# Fitting a minibinder to a Cys-tRNA deacylase

An arginine on a surface loop of the Acidobacteriota Cys-tRNA(Pro)/Cys-tRNA(Cys) deacylase sits where two helices of an 83-residue minibinder meet the enzyme. All structures and outcomes here are model predictions, untested by experiment.

Target sequence: MTAGVTTNATRALEGRKVAYAIAEFAAVDFTAEEAADKLGVPQADVFKTLVARGDRTGPIVAVVPTGTRLSTKKLARASGNRTVSLLAVEEMERLTGYVKGGCSPFGMRKPLPLFAHESVRGKPRMLCSAGRRGVQLVLSGDDFVAASGATVADVVEE

Starting binder: NDKKFIPHVDLKAEAAKIKGHISRAKTKEEEDAEVKWGIKTASIIFGISEEQVKKVYDALKGQGYKPKDIFALIMKILKKALQ

Backbone model:
Amino acid sequence: MTAGVTTNATRALEGRKVAYAIAEFAAVDFTAEEAADKLGVPQADVFKTLVARGDRTGPIVAVVPTGTRLSTKKLARASGNRTVSLLAVEEMERLTGYVKGGCSPFGMRKPLPLFAHESVRGKPRMLCSAGRRGVQLVLSGDDFVAASGATVADVVEE
Amino acid sequence: NDKKFIPHVDLKAEAAKIKGHISRAKTKEEEDAEVKWGIKTASIIFGISEEQVKKVYDALKGQGYKPKDIFALIMKILKKALQ
Repeated sequence: MTAGVTTNATRALEGRKVAYAIAEFAAVDFTAEEAADKLGVPQADVFKTLVARGDRTGPIVAVVPTGTRLSTKKLARASGNRTVSLLAVEEMERLTGYVKGGCSPFGMRKPLPLFAHESVRGKPRMLCSAGRRGVQLVLSGDDFVAASGATVADVVEE
Repeated sequence: NDKKFIPHVDLKAEAAKIKGHISRAKTKEEEDAEVKWGIKTASIIFGISEEQVKKVYDALKGQGYKPKDIFALIMKILKKALQ
């Protein structure tokens, strides 16, 4: 018996027995801000997945609320790097196996260190990409941290 | 941030997913774990506590509904109550 959308991210969550739901909207809405608006949820509850490169660690993942900007300085500090810079889209796609607008923190081609902005802590409901444009996972912030193995830190610009 | 229900969730598909999980359980312990999973899933869909969902679940179970069939009813009841 099938229950809707299946992606590498949903398979990862199913295998870890994580409680989640799926929210969908038309795929032409590619920004996280547009996704929040279309789904009728606050931008603070929708998280975008960014991939960066640290000079000491190599690639790392940052998960931050939409409507905010990743602080590469704070991420460098949290990850033990001197410098951190965002990956070009093409490099992110090759590395993760996802496409722009559909990068999930779950089910990447290989495991990468993941840093989630501290607002995930205790959040009853957050959204993040399911690994396909227009498809969002819905789960609790604490389940997100447990399932992803995220390091929780302040990584957002003021 | 006043909306509790996300309108782009396919409640029928989500109920079917939960039913599938419960139906595949082979022991009472597995069934209980899958029910707990379903309660948490409904909690995040509707933006209400697991305790509130469990109250509805327990009421339906007390009426004689089987665990695997309860979540479709939960989705209908909560959608109506929280619109």

That arginine, the target's Arg125, hydrogen-bonds to the backbone of binder helices 1 and 3, while helix 2 lies along target Tyr20 to Ile22. Each candidate is built from and compared with the reference, the best design so far.

## 1. V9S and D10H

This pair is predicted to destabilize the complex. In the binder loop after helix 1, His10 gains hydrogen bonds to target Ala3 and Glu24, but Ser9 gives up valine's packing on target Ala23. The pose shifts, and the new polar contacts may not repay the lost hydrophobic ones.

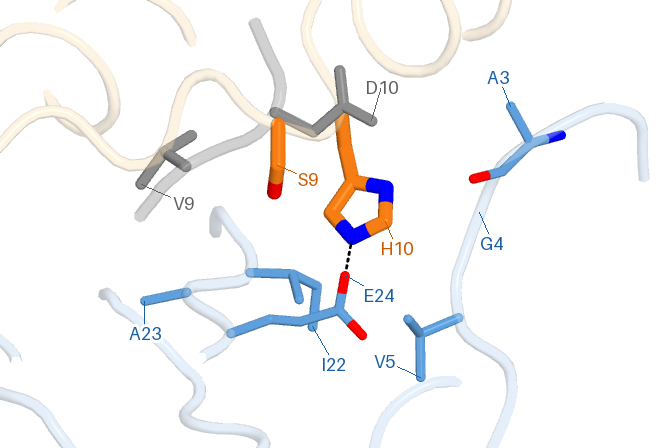
V9S and D10H near target Ala3, Ala23 and Glu24, with old side chains gray, new ones orange and target residues blue. Only one of the repeated predictions is pictured each time, with dashes for its possible hydrogen bonds; the text follows the consensus of the predictions, so the two can differ.

## 2. E14P and K19L

The predicted effect on binding is strongly unfavorable, and the binder cannot be placed reliably. Its Glu14 had rested on target Ala21 and bonded to the Ile22 backbone, whereas its Lys19 had no lasting contact. Proline may disrupt helix 2, though neither mutation is tested alone.

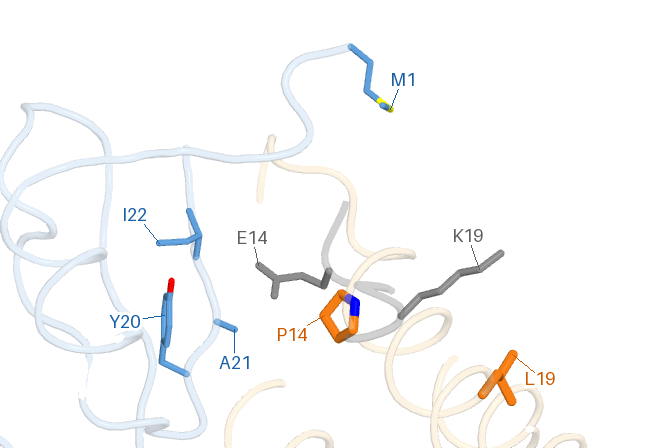
E14P and K19L with target Tyr20, Ala21 and Ile22.

## 3. I44V and F46H

This form is expected to grip the target less tightly. In helix 3, Val44 keeps the backbone bond to target Arg125 but trades target Tyr20 for Val138, Leu139 and Ser140. Binder Trp37 also loses Tyr20, while position 46 still only grazes Arg125. Poorer coverage of the tyrosine may be the cost.

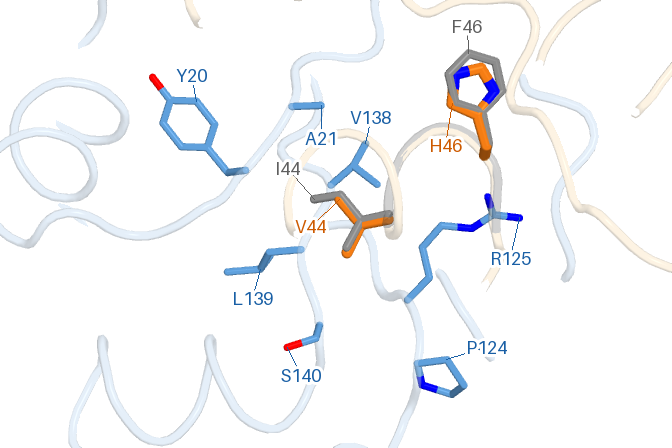
I44V and F46H near target Tyr20, Arg125 and Val138.

## 4. H8Y

H8Y is predicted to stabilize the complex and becomes the reference. Tyrosine keeps this helix 1 position's hydrogen bonds to the backbone of target Glu24 and Lys38, and adds packing on both and on Phe25. That may help, as may a new salt bridge from binder Asp2 to target Arg125.

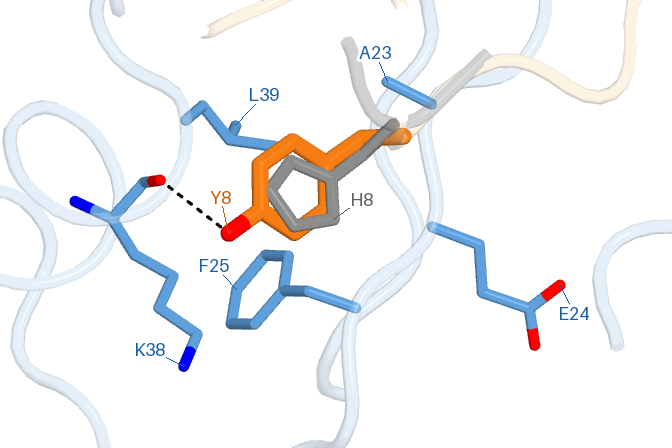
H8Y beside target Glu24, Phe25, Lys38 and Leu39.

## 5. K4Q and F5W

The computed effect is unfavorable for binding. Binder Gln4 keeps lysine's contacts with target Asp37 and Gly40. Trp5 stays on target Ala23, Arg125 and Val138 but swaps Val41 for Leu39. The larger ring may fit less well, although the contacts show no clear cause.

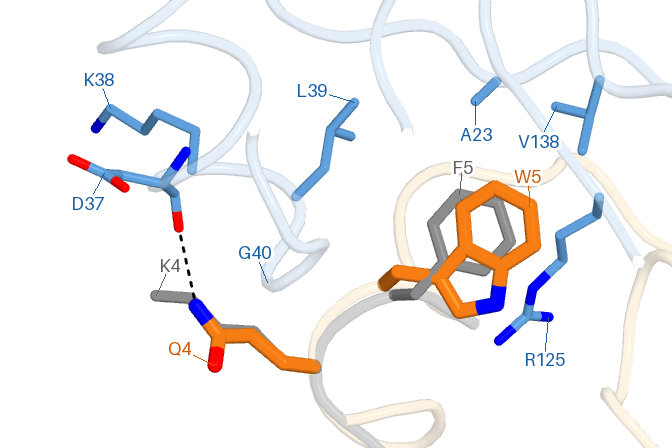
K4Q and F5W near target Asp37, Leu39 and Arg125.

## 6. A13Y and E34L

This binder is modelled to hold about as tightly, so the reference stays. Position 13 moves its packing from target Ala3 to Gly4, and Leu34 loses glutamate's faint contact with target Lys17. The added hydrophobic surface seems to find little to cover.

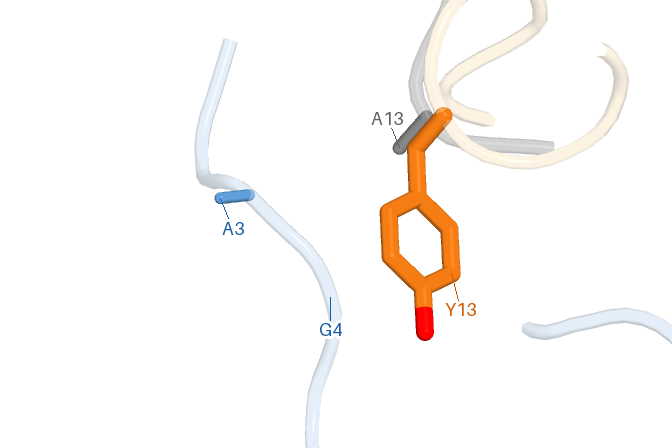
A13Y beside target Ala3 and Gly4.

## 7. N1D

N1D leaves predicted stability essentially unchanged and is not kept. The binder's first residue goes from brushing target Gly40 to hydrogen-bonding with it. The bond joins two backbones, making no direct use of the new charge.

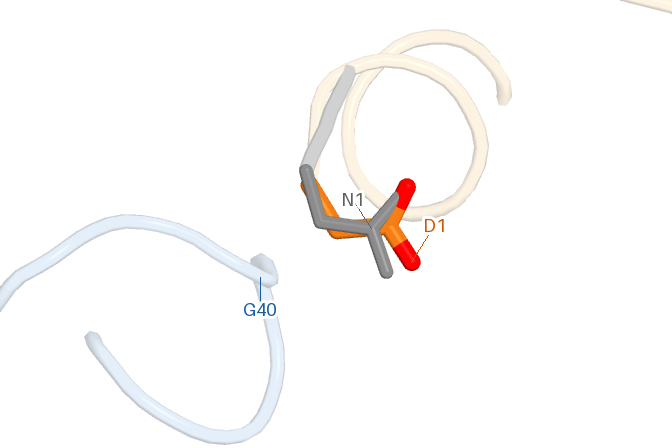
N1D beside target Gly40.

## 8. K17R and W37R

The predicted effect is favorable for binding, and both mutations enter the reference. In helix 2, Arg17 keeps the bond to target Tyr20's backbone, packs on that residue and adds a salt bridge to target Glu14. In helix 3, Arg37 preserves tryptophan's contacts with target Lys17, Val18 and Ala19. Arginine's ability to pack while donating hydrogen bonds may suit both places.

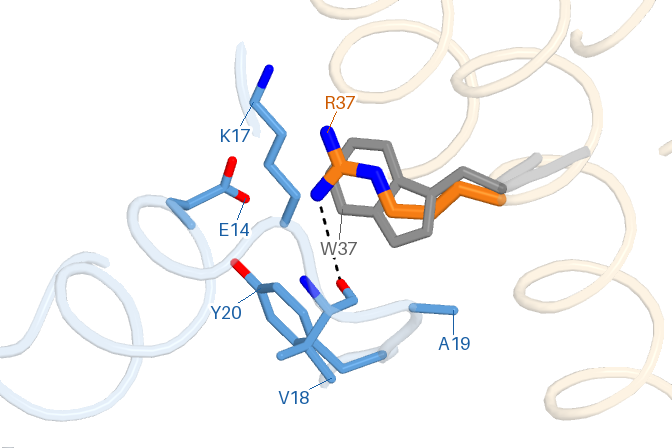
W37R with target Lys17, Val18 and Ala19.

## 9. N1S and Y8K

The expected grip is about the same, and the reference stands. Binder position 1 has no lasting contact either way. Lys8 packs on target Glu24 and Leu39 in place of Phe25 and Lys38, and keeps the backbone bond to Glu24, suggesting that a ring is dispensable here.

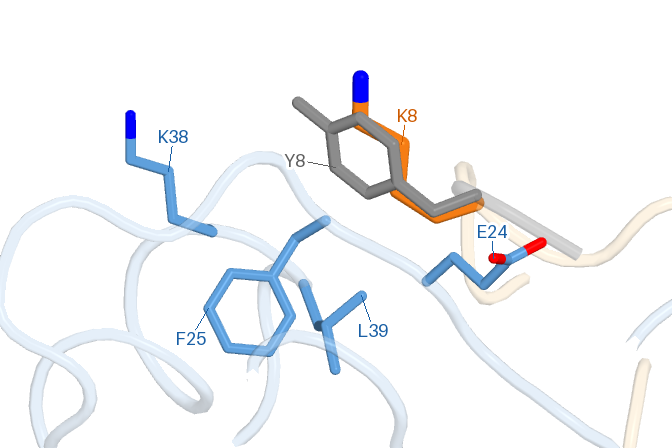
Y8K near target Glu24, Phe25, Lys38 and Leu39.

## 10. K3R and T41D

These mutations are predicted to destabilize the complex severely, leaving no dependable pose. Binder Lys3 had only skimmed target Gly40 and Arg125, and Thr41 lay just against target Ala19, Tyr20 and Ala21. Burying aspartate's charge beside that largely nonpolar stretch is a plausible cause.

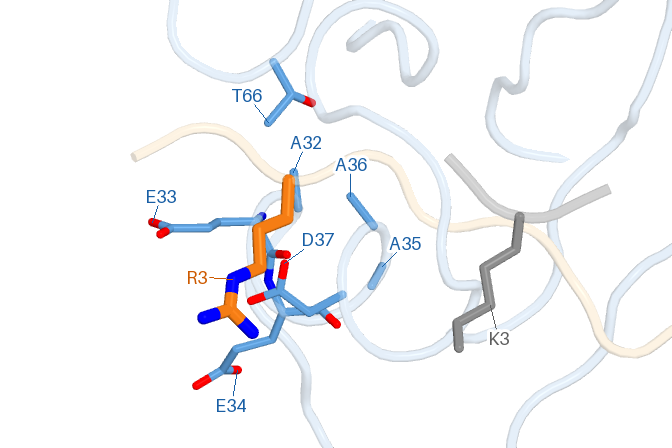
K3R, with the variant laid onto the earlier pose, near target Glu33, Glu34 and Asp37.

## 11. P7G and Y8K

This pair is computed to favor binding and is carried forward. Gly7 loses proline's packing on target Leu39, which Lys8 now touches while keeping its backbone bond to target Glu24. Binder Asp2 regains its salt bridge to target Arg125, and Lys4 engages target Asp37 and Lys38. Since Y8K brought no gain alongside N1S, glycine may be letting helix 1 settle differently.

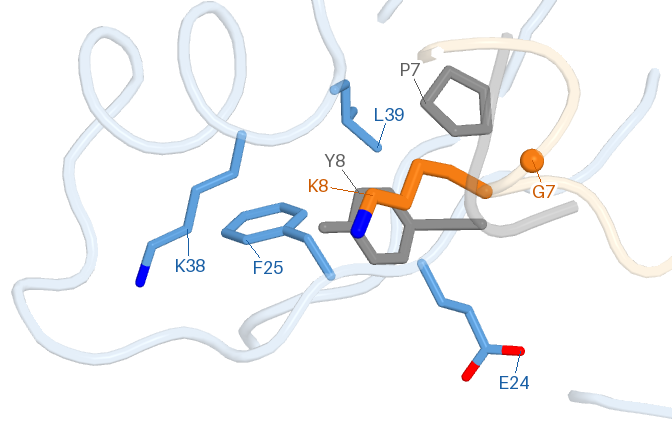
P7G and Y8K near target Glu24, Lys38 and Leu39.

## 12. K40Q and I44P

This form is predicted to grip far less tightly, with no trustworthy placement. Glutamine removes the charge behind binder Lys40's salt bridge to target Asp143. Proline replaces an isoleucine that contacted target Arg125 and Val138, and may bend helix 3. Either could be responsible.

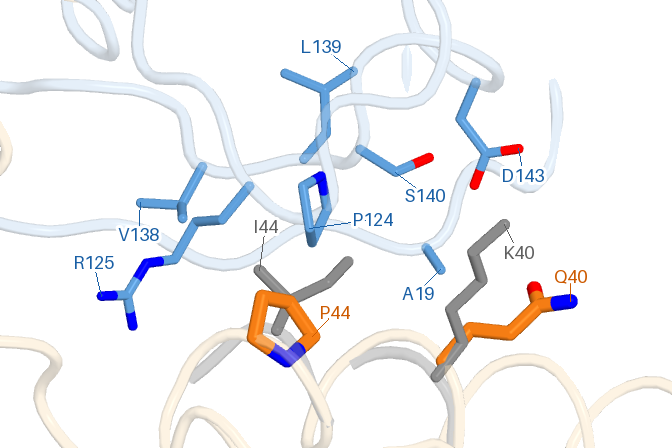
K40Q and I44P, with the variant laid onto the earlier pose, near target Arg125, Val138 and Asp143.

## 13. D10N and T41V

Modelled stability is about unchanged, and neither mutation is kept. Asn10, like aspartate, hardly reaches target Ile22. Val41 packs on target Ala19 and Tyr20, which threonine only brushed, so this spot appears to accept a small uncharged side chain.

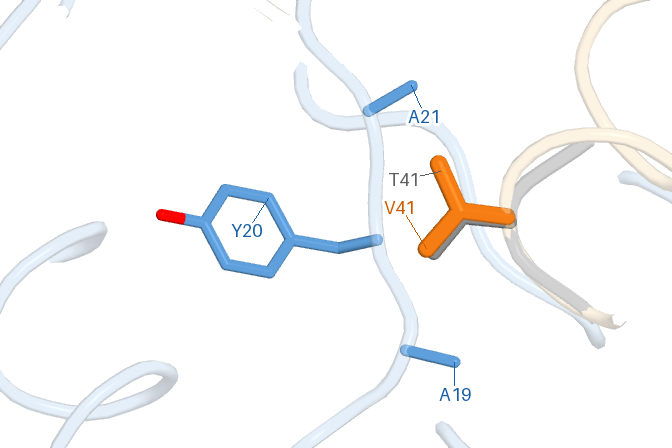
T41V beside target Ala19, Tyr20 and Ala21.

## 14. K8H and A42V

The predicted effect is neutral for binding, leaving the reference in place. His8 retains lysine's contacts and adds hydrogen bonds to the backbone of target Glu24 and Lys38, while position 42 stays off the target. Binder Glu34 loses a salt bridge to target Lys17, possibly offsetting any gain.

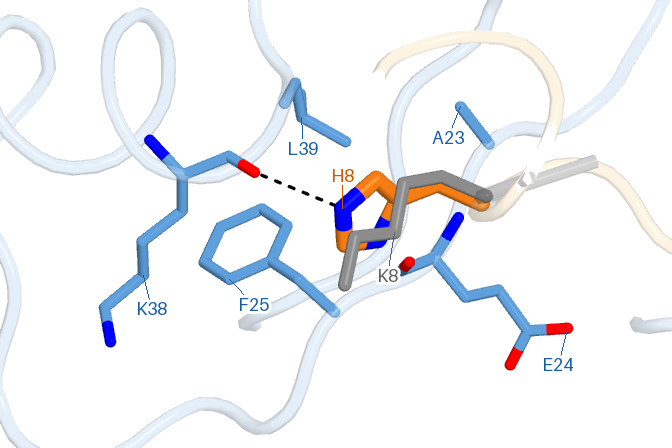
K8H near target Glu24, Lys38 and Leu39.

## 15. K4E and D10N

This candidate is expected to grip about as tightly and is not adopted. Glu4 loses lysine's contacts with target Asp37 and Lys38 but still lies against Leu39 and Gly40. Binder Asn10 remains marginal. Position 4 apparently does not need a positive charge.

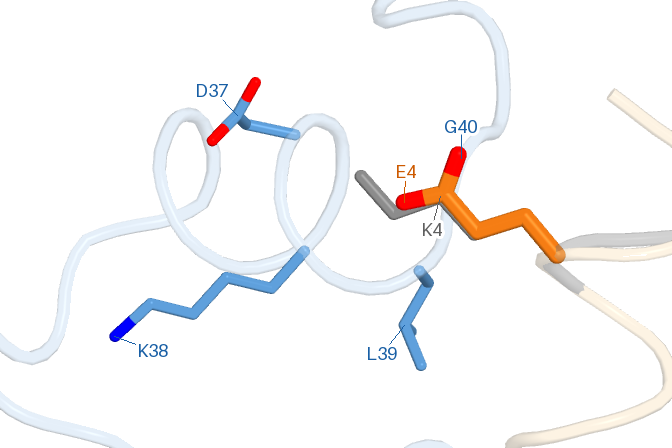
K4E beside target Asp37 through Gly40.

## 16. R37W

Restoring tryptophan is predicted to destabilize the complex. It keeps the contacts with target Val18 and Ala19 but loses arginine's packing on target Lys17. This single mutation shows that arginine is preferred here in the model, despite the positive charge next to it.

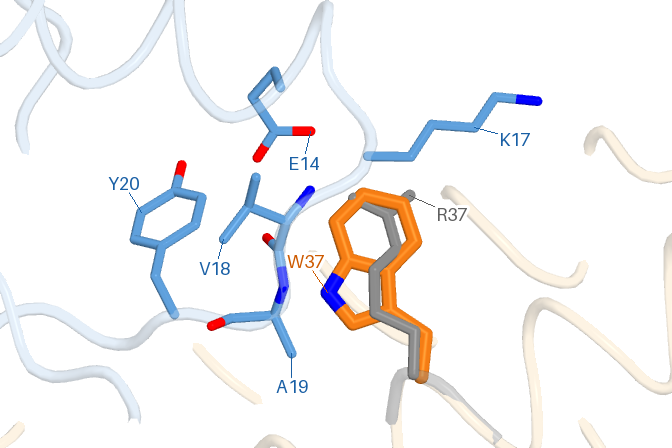
R37W near target Lys17, Val18 and Ala19.

## 17. K4M and R37H

The computed effect is unfavorable for binding. Met4 keeps only target Leu39 and Gly40, as the tolerated Glu4 did. His37 still touches target Lys17 but loses Val18 and Ala19, including the hydrogen bond. Histidine's shorter reach is therefore the likelier problem.

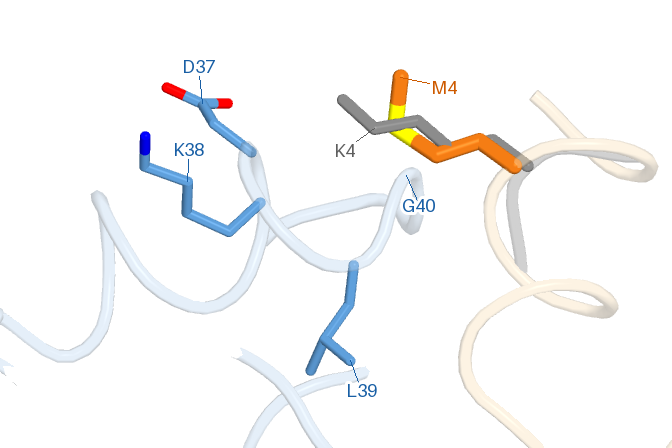
K4M beside target Asp37 through Gly40.

## 18. F5N and K40H

This binder is predicted to grip far less tightly. Asn5 abandons phenylalanine's packing on target Ala23, Val41, Arg125 and Val138, along with its backbone bond to Leu39. His40 reduces the salt bridge with target Asp143 to a hydrogen bond. Binder Asp2 and Lys4 also lose contacts, suggesting that the ring helps anchor helix 1.

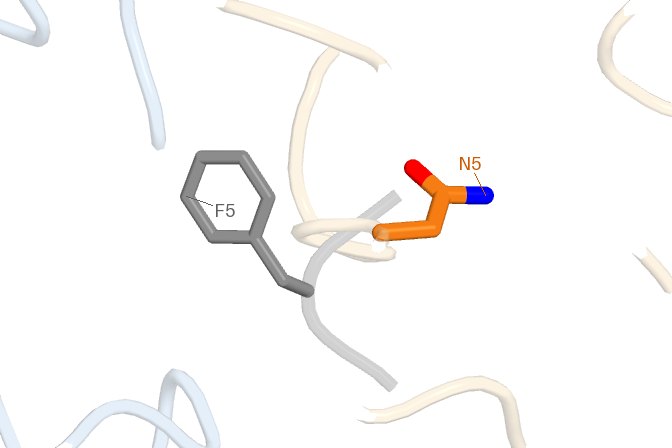
F5N, with the old binder laid onto the new pose and no target residue close enough to draw.

## What this target wants

The best design is candidate 11, predicted to bind far better than the start, from which it differs by P7G, H8K, K17R and W37R.

Final binder: NDKKFIGKVDLKAEAARIKGHISRAKTKEEEDAEVKRGIKTASIIFGISEEQVKKVYDALKGQGYKPKDIFALIMKILKKALQ

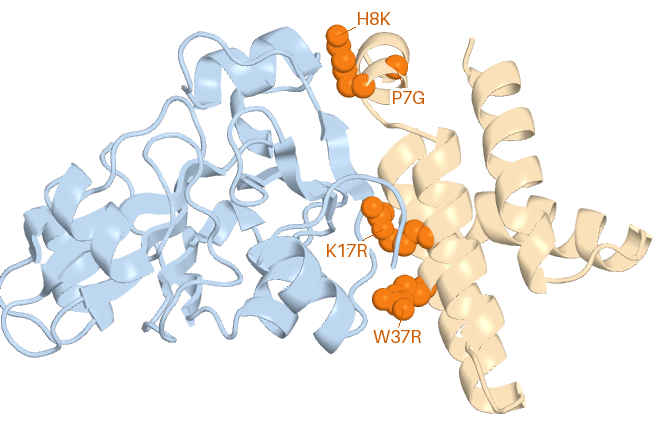
The final complex, with the target pale blue, the binder pale orange and side chains that differ from the start as orange spheres.

In binder helix 1, the predictions favor phenylalanine at position 5, covering target Ala23, Val41, Arg125 and Val138, with Asp2 pairing with the arginine. They also favor Gly7 together with Lys8, although position 8's backbone bond to target Glu24 accommodates histidine and tyrosine too.

In helices 2 and 3, they favor long, positive side chains: Arg17 facing target Glu14, Arg37 along target Lys17 to Ala19, and Lys40 facing target Asp143. Binder Val9, Ile44 and Ile45 supply hydrophobic packing, and both isoleucines offer their backbones to target Arg125.

The predictions argue against proline at binder positions 14 and 44, aspartate at 41, a small polar residue at 5 and loss of the charge at 40. Each of those warnings comes from a paired mutation, so its individual weight remains uncertain.